Tuning a minibinder against a phage tail tube protein

The target is a phage tail tube protein from Porphyromonas.

Target sequence: MAGQKRTGYVNGSDIVLLVNVAKSGAESYKVLLGAKQHKLSVKSNTKTIVDKDMGNPKFQKKSVKTIDVSISVDCFVKLSDDGISAQEIEDLLYEGAEVKLRYGFRKTQQGDTYREGFFIIDSFEETSSAQEEMTFTASFSNSGEVKRVAASV

Starting binder sequence: SELEERMQDNIDEMVEILEEYEAGEISDDEFQRLTYEQMFEMFEIADEINKHPDDEDLIDSVAKMLKDHKKDFERINEIMEEIFKEFLANN

Modelled complex:
């Protein structure tokens, strides 16, 4: 039966934030390990656009309003092969990266529902602690097409 | 409008999750999971709103809604930070 939900108890630790690290071709998702802290930021922005026409004297300012939503996450430095590394995030940032994020089961089965959408990596900050664990903070601004998806595998 | 209702329902659900957590009715993991679900729903609603950038009444109404709940979002963020610090301390 297509679309049947998972049965039984679902452990909350099996639901993770994932990021597509593939630059082209087939998608490749890595886990943001230890992404337990999330800072939600929401605001209304107004952008001013000057619309200029070649050969026509049209000097208009346009205001475009948006609802901008972002999250900031704290993550451990990569501890396993399926975890994203600080370097992978930094590389995505250098590429001016619009990245696909996914929120769902670590291993997707047919009929699973997950959320996904596009985000821009705004910033990256690596934090060293004298107490052992290295972490990083990454900020993601929503860039669109966030939706609920049913897995087709 | 439908989008205004969706956003208000989303925020109301986040406030309910926050109240349940502060009452000790849900665990740290449940709070994070349920709040994450609502955050991604909020992203979806914002995407739909942003398809109508000329609808200033819609955007202004939603912006006011978000501003009115700023303290709730700040409290959610504080809890998330406390959960992470506790997790880090326990490894």
């Amino acid at each position: 039966m297509a679309g049947q939900k998972r049965t039984g108890y679902v452990n909350g630790s099996d639901i993770v934030l994932l990021v597509n690290v593939a630059k082209s071709g087939a998608e490749s998702y890595k886990v943001l390990l230890g992404a337990k802290q999330h800072k939600l930021s929401v605001k209304s922005n107004t952008k001013t656009i000057v619309d200029k026409d070649m050969g026509n004297p049209k000097f208009q300012k346009k205001s475009v309003k948006t609802i901008d939503v972002s999250i900031s996450v704290d993550c451990f430095v990569k501890l396993s092969d399926d975890g994203i590394s600080a370097q992978e995030i930094e590389d995505l940032l250098y590429e001016g990266a619009e990245v696909k994020l996914r929120y769902g089961f670590r291993k997707t089965q047919q009929g699973d529902t997950y959320r996904e959408g596009f985000f821009i990596i705004d910033s990256f900050e690596e934090t060293s602690s004298a107490q052992e664990e290295m972490t990083f903070t990454a900020s993601f601004s929503n860039s669109g097409e966030v939706k609920r998806v049913a897995a087709s595998v | 409008s439908e989008l205004e209702e969706r956003m208000q329902d989303n925020i109301d659900e986040m406030v309910e999750i926050l109240e349940e957590y502060e009452a000790g009715e849900i665990s740290d993991d449940e709070f994070q999971r349920l709040t994450y679900e609502q955050m991604f729903e909020m992203f979806e609603i914002a995407d739909e709103i942003n398809k109508h950038p000329d609808d200033e009444d819609l955007i202004d109404s939603v912006a006011k809604m978000l501003k009115d709940h700023k303290k709730d979002f700040e409290r959610i963020n504080e809890i998330m930070e406390e959960i992470f610090k506790e997790f880090l301390a326990n490894n």

All structures and binding effects described here come from computer prediction rather than laboratory measurement.

The first candidate gives the binder methionine in place of Glu37, aspartate in place of Glu81 and phenylalanine in place of Asn91. It is predicted to bind less favorably than the starting design, our reference until something improves on it. Glu37 forms a salt bridge with target Arg115, which neutral methionine cannot do, and Glu81 rests against target Gln37. Losing the charge pair may matter, but the new complex is too uncertain to inspect.

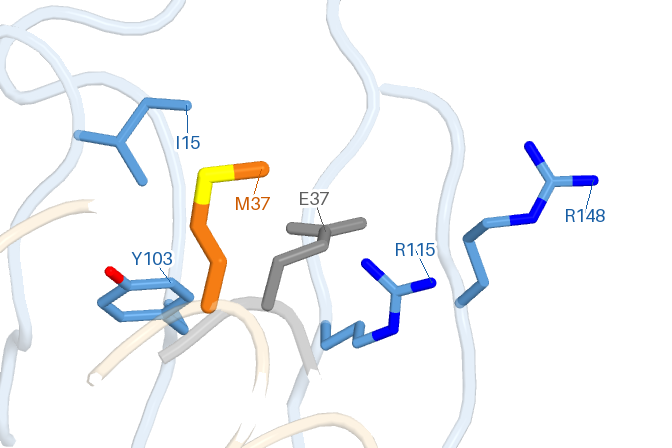
Methionine (orange) in place of binder Glu37 (gray), with target residues including Arg115 and Arg148 in blue. In every panel, a dashed line is a polar contact in that particular model; some don't hold up in repeat predictions, and the text doesn't count them.

With glutamine in place of Phe84 and lysine in place of Asn91, predicted affinity decreases. The phenylalanine ring lies across target Lys36, Gln37 and Asp74. Glutamine hydrogen bonds to the backbone of that Gln37 but leaves Asp74, while Lys91 finds no lasting partner. The new bond may be poor compensation for a broad ring.

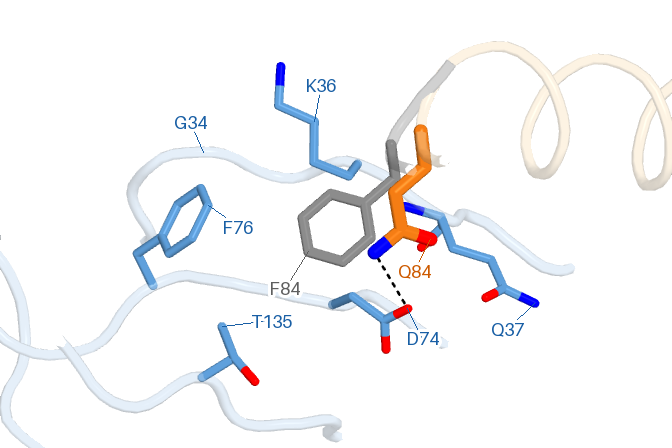
Glutamine in place of binder Phe84, near target Lys36, Gln37 and Asp74.

Putting isoleucine in place of Phe40 and glutamine in place of Glu81 is expected to make a weaker binder. Phe40 fits among target Leu17, Tyr103, Arg115 and Phe119, and the smaller isoleucine misses Leu17 and Phe119. Since Gln81 still meets target Gln37, lost hydrophobic packing at position 40 is the likelier cause.

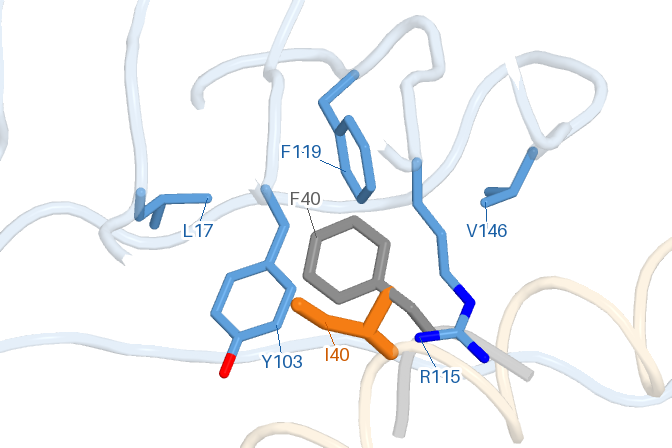
Isoleucine in place of binder Phe40, near target Leu17, Tyr103 and Phe119.

Together, threonine in place of Glu41, leucine in place of Asp60 and phenylalanine in place of Asn77 make the modelled interaction far weaker. The original acids pair with target Arg115 and Lys65, and Asn77 hydrogen bonds to the backbone of target Leu40. The replacements lack the chemistry to repeat those bonds, though there is no reliable structure to show what they do instead.

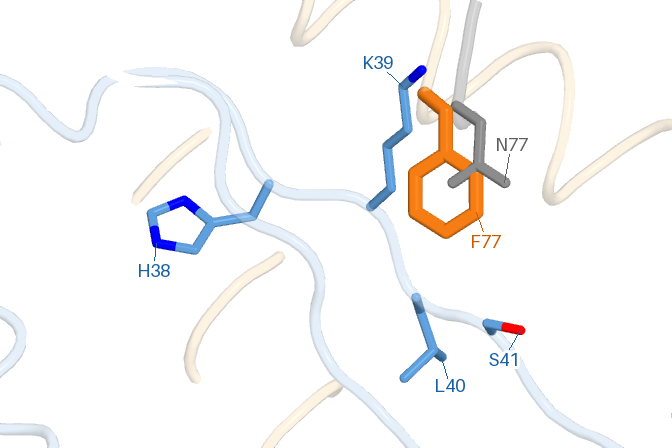
Phenylalanine in place of binder Asn77, near target Lys39 and Leu40.

A candidate with valine in place of Glu44 and methionine in place of Asn50 is computed to bind far less favorably. Valine cannot keep the salt bridge from Glu44 to target Arg115, and methionine lacks the amide with which Asn50 bonds to the backbone of target Ile67. Either loss could be responsible, and the binder's placement is unresolved.

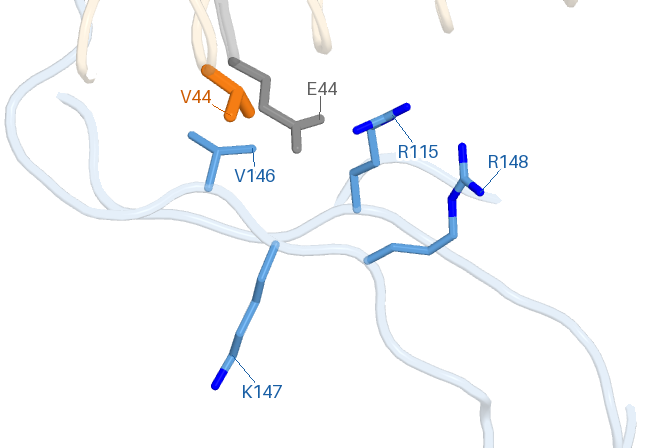
Valine in place of binder Glu44, near target Arg115 and Val146.

With leucine in place of Arg33, lysine in place of Glu44 and aspartate in place of Phe73, computed affinity drops. Leu33 keeps target Ile15 and adds Tyr103, but the binder shifts, and positions 41 and 44 both lose their salt bridges to target Arg115. That arginine probably repels the new lysine. Small, charged Asp73 also gives up the ring's hydrophobic packing against target Leu40 and Val42.

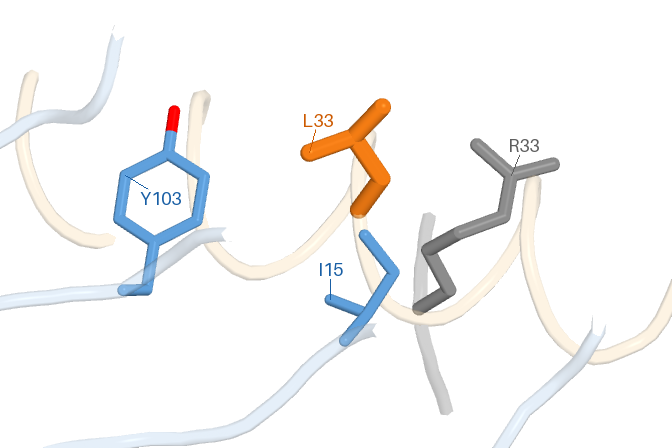
Leucine in place of binder Arg33, near target Ile15 and Tyr103.

Introducing asparagine in place of Phe40 and tyrosine in place of Ala46 is predicted to leave a much weaker binder. No dependable structure emerges, but chemistry suggests two problems. Small, polar asparagine is a poor match for the largely hydrophobic site around Phe40, and tyrosine may crowd the spot where alanine meets target Ile67.

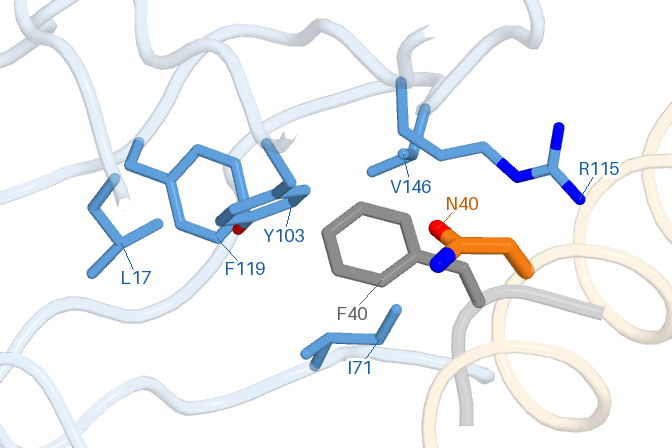
Asparagine in place of binder Phe40, near target Leu17, Tyr103 and Phe119.

Relative to the reference, aspartate in place of Pro53, arginine in place of Leu66 and isoleucine in place of Leu88 make the predicted interaction far weaker. The originals all touch hydrophobic target residues: Pro53 meets Val64, Leu66 meets Val42 and Ile67, and Leu88 meets Phe76. Bringing charges to such surfaces is plausibly costly, although the new contacts cannot be established.

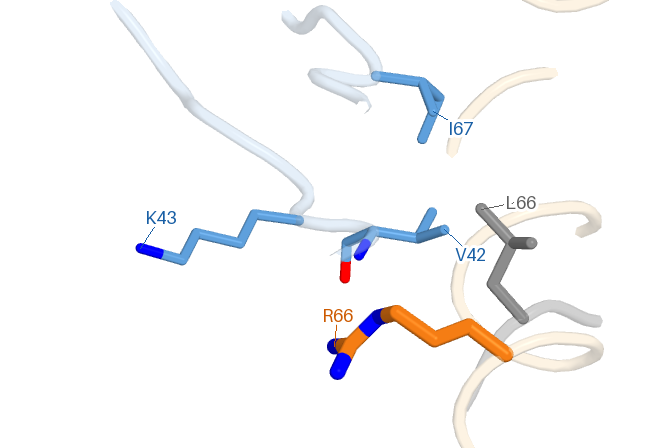
Arginine in place of binder Leu66, near target Val42 and Ile67.

The next candidate has leucine in place of Tyr36, aspartate in place of Glu56 and serine in place of Met80. It is predicted to bind more favorably and becomes the reference, with all three changes kept. Leu36 retains contact with target His38 and Tyr103, while Ser80 trades packing against that histidine for a hydrogen bond to its backbone. Binder Gln32 and Thr35 now reach the histidine too, perhaps because the smaller side chains make room. Position 56 only grazes target Lys65, before and after.

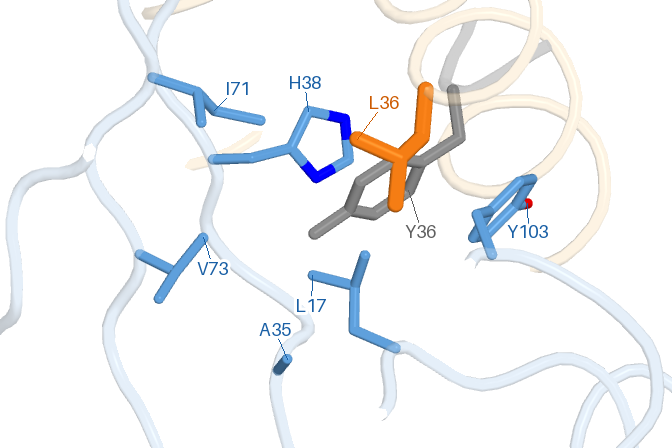
Leucine in place of binder Tyr36, near target His38 and Tyr103.

With serine in place of Gln32 and alanine in place of Phe43, predicted affinity increases, and both changes join the reference. Ser32 preserves a hydrogen bond to the backbone of target Lys36, and its own backbone bonds to target His38. Ala43 still touches target Val69, Phe119 and Val146 but gives up Ser70, Ile71 and Asn142. Its neighbors step in, with Phe40 reaching target Ile71 and Asp47 bonding to target Asn142. Removing bulk may let the helix settle better, though neither change is tested alone.

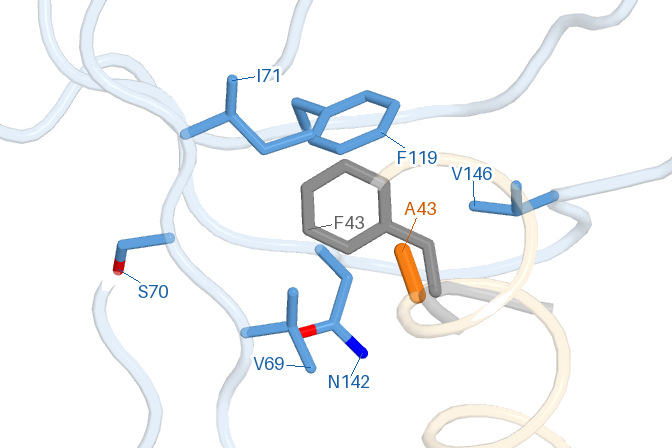
Alanine in place of binder Phe43, near target Val69, Phe119 and Val146.

Putting valine in place of Leu36, aspartate in place of Glu44 and aspartate in place of Lys71 is expected to weaken the binder. Val36 still meets target His38 and Tyr103, though without leucine's backbone hydrogen bond, and binder position 71 has no stable target partner either way. Asp44 keeps the negative charge but loses the salt bridge to target Arg115, suggesting that glutamate's extra carbon provides necessary reach.

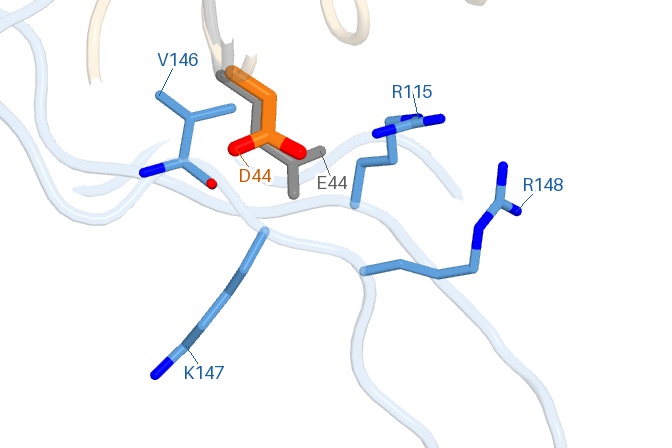
Aspartate in place of binder Glu44, near target Arg115 and Val146.

Together, tryptophan in place of Glu37, glutamate in place of Asn77 and methionine in place of Leu88 make the modelled interaction stronger, giving a new reference. Before the change, Glu37 leans on target Arg115 and pairs with Arg148. Tryptophan's large ring system spreads across target Tyr9, Tyr103, Thr113, Tyr114 and both arginines, a good setting for an aromatic group. Flexible Met88 keeps target Phe76 and adds Thr135, while Glu77 stays against target Lys39 but loses the bond to the Leu40 backbone. Tryptophan makes the most visible difference, but the gain belongs to the whole set.

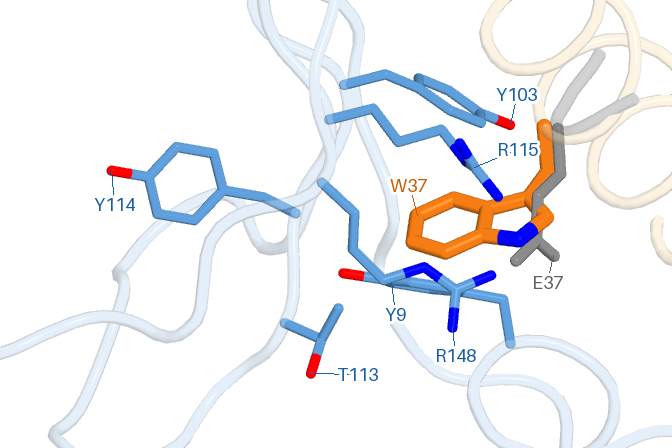
Tryptophan in place of binder Glu37, near target Tyr9, Tyr103, Arg115 and Arg148.

A candidate with tyrosine in place of Asp29 and aspartate in place of Trp37 is predicted to bind about as favorably, so the reference stands. Tyr29 gives up a salt bridge to target Lys36 and only brushes the surface. Asp37 loses most of tryptophan's packing but forms a salt bridge with target Arg115. Charge pairing may therefore be a workable alternative to aromatic coverage here.

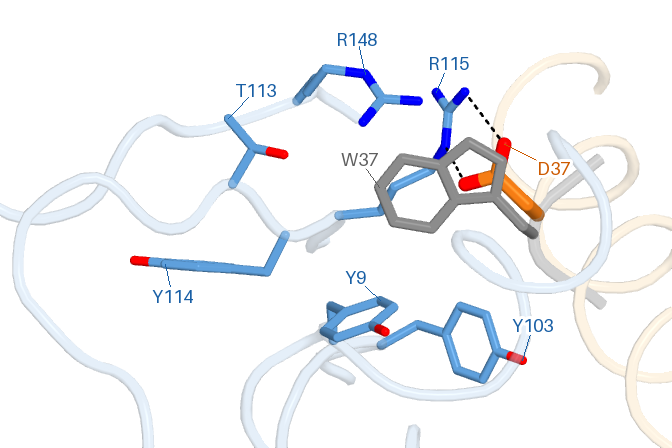
Aspartate in place of binder Trp37, near target Tyr103, Arg115 and Arg148.

With aspartate in place of both Glu41 and Ser80, computed affinity is roughly maintained, and neither change is kept. Asp41 preserves the salt bridge to target Arg115, so a shorter acid appears sufficient here, unlike at position 44. Asp80 loses serine's hydrogen bond to target Gln37 but stays against it and also touches His38.

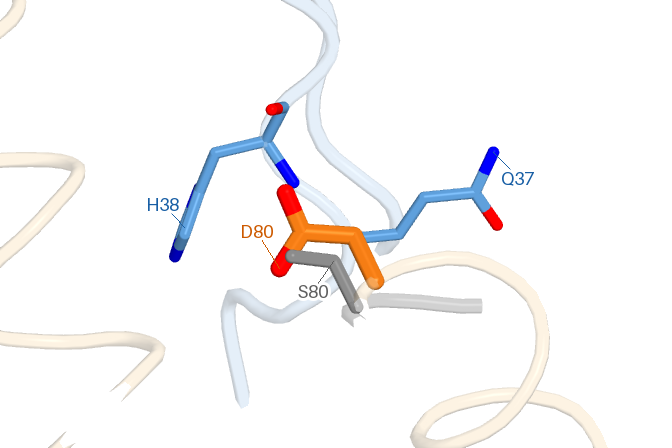
Aspartate in place of binder Ser80, near target Gln37 and His38.

Relative to the reference, tyrosine in place of each of Glu13, Ala46 and Ile59 makes the predicted interaction far weaker. Tyr46 adds contact with target Val69, and Tyr59 adds target Thr66 and a hydrogen bond to the Lys65 backbone. However, Tyr13 loses the salt bridge to target Arg6, while Trp37 parts from target Tyr9 and Phe40 from target Leu101. Extra bulk may create local contacts at the expense of the fit elsewhere.

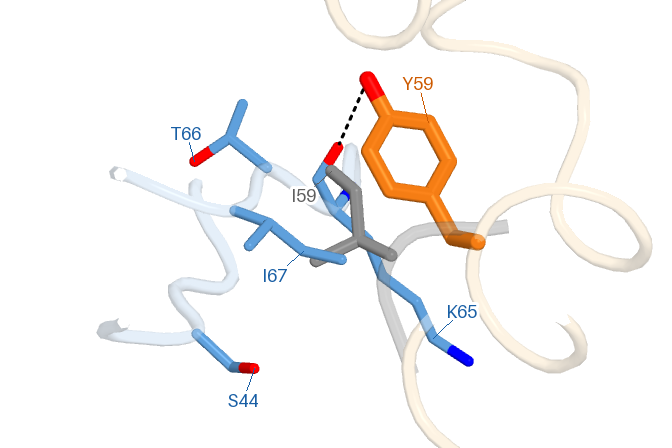
Tyrosine in place of binder Ile59, near target Lys65, Thr66 and Ile67.

The best design overall is the reference that introduces Trp37, and it is predicted to bind far better than the start, with a confidently modelled interface. Its accumulated changes are Ser32, Leu36, Trp37, Ala43, Asp56, Glu77, Ser80 and Met88.

Final binder sequence: SELEERMQDNIDEMVEILEEYEAGEISDDEFSRLTLWQMFEMAEIADEINKHPDDDDLIDSVAKMLKDHKKDFERIEEISEEIFKEFMANN

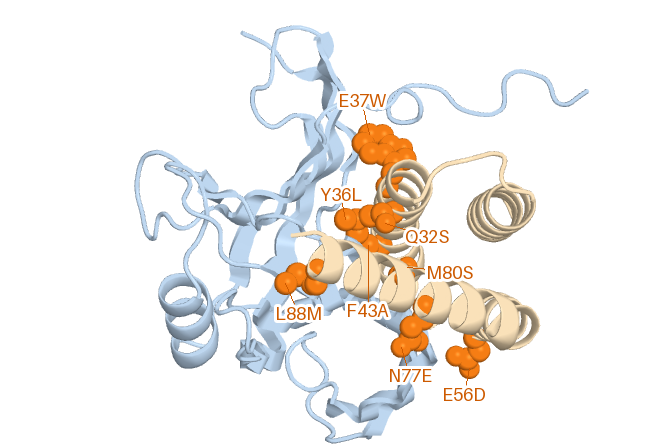
The final complex, with the target pale blue, the binder pale orange and side chains that differ from the start as orange spheres.

Because every candidate combines changes, preferences at single positions remain inferences. On the binder's second helix, the predictions favor a large hydrophobic ring at 40, facing target Leu17, Tyr103 and Phe119, and acids around target Arg115: glutamate at 44, and either glutamate or aspartate at 41. Position 37 does well with tryptophan and seems to accept an acid. Nearby, the predictions favor less bulk, with serine at 32, leucine at 36 and alanine at 43 and 46.

On the third helix, they favor hydrophobic residues at 66 and 73 against target Val42 and Leu40, a small polar residue at 80, phenylalanine at 84 and methionine at 88. They disfavor candidates that put charges on those hydrophobic patches, shrink Phe40, replace Glu44, put tyrosine at 46 or strip polar partners such as binder Glu13, Asn50 and Asp60.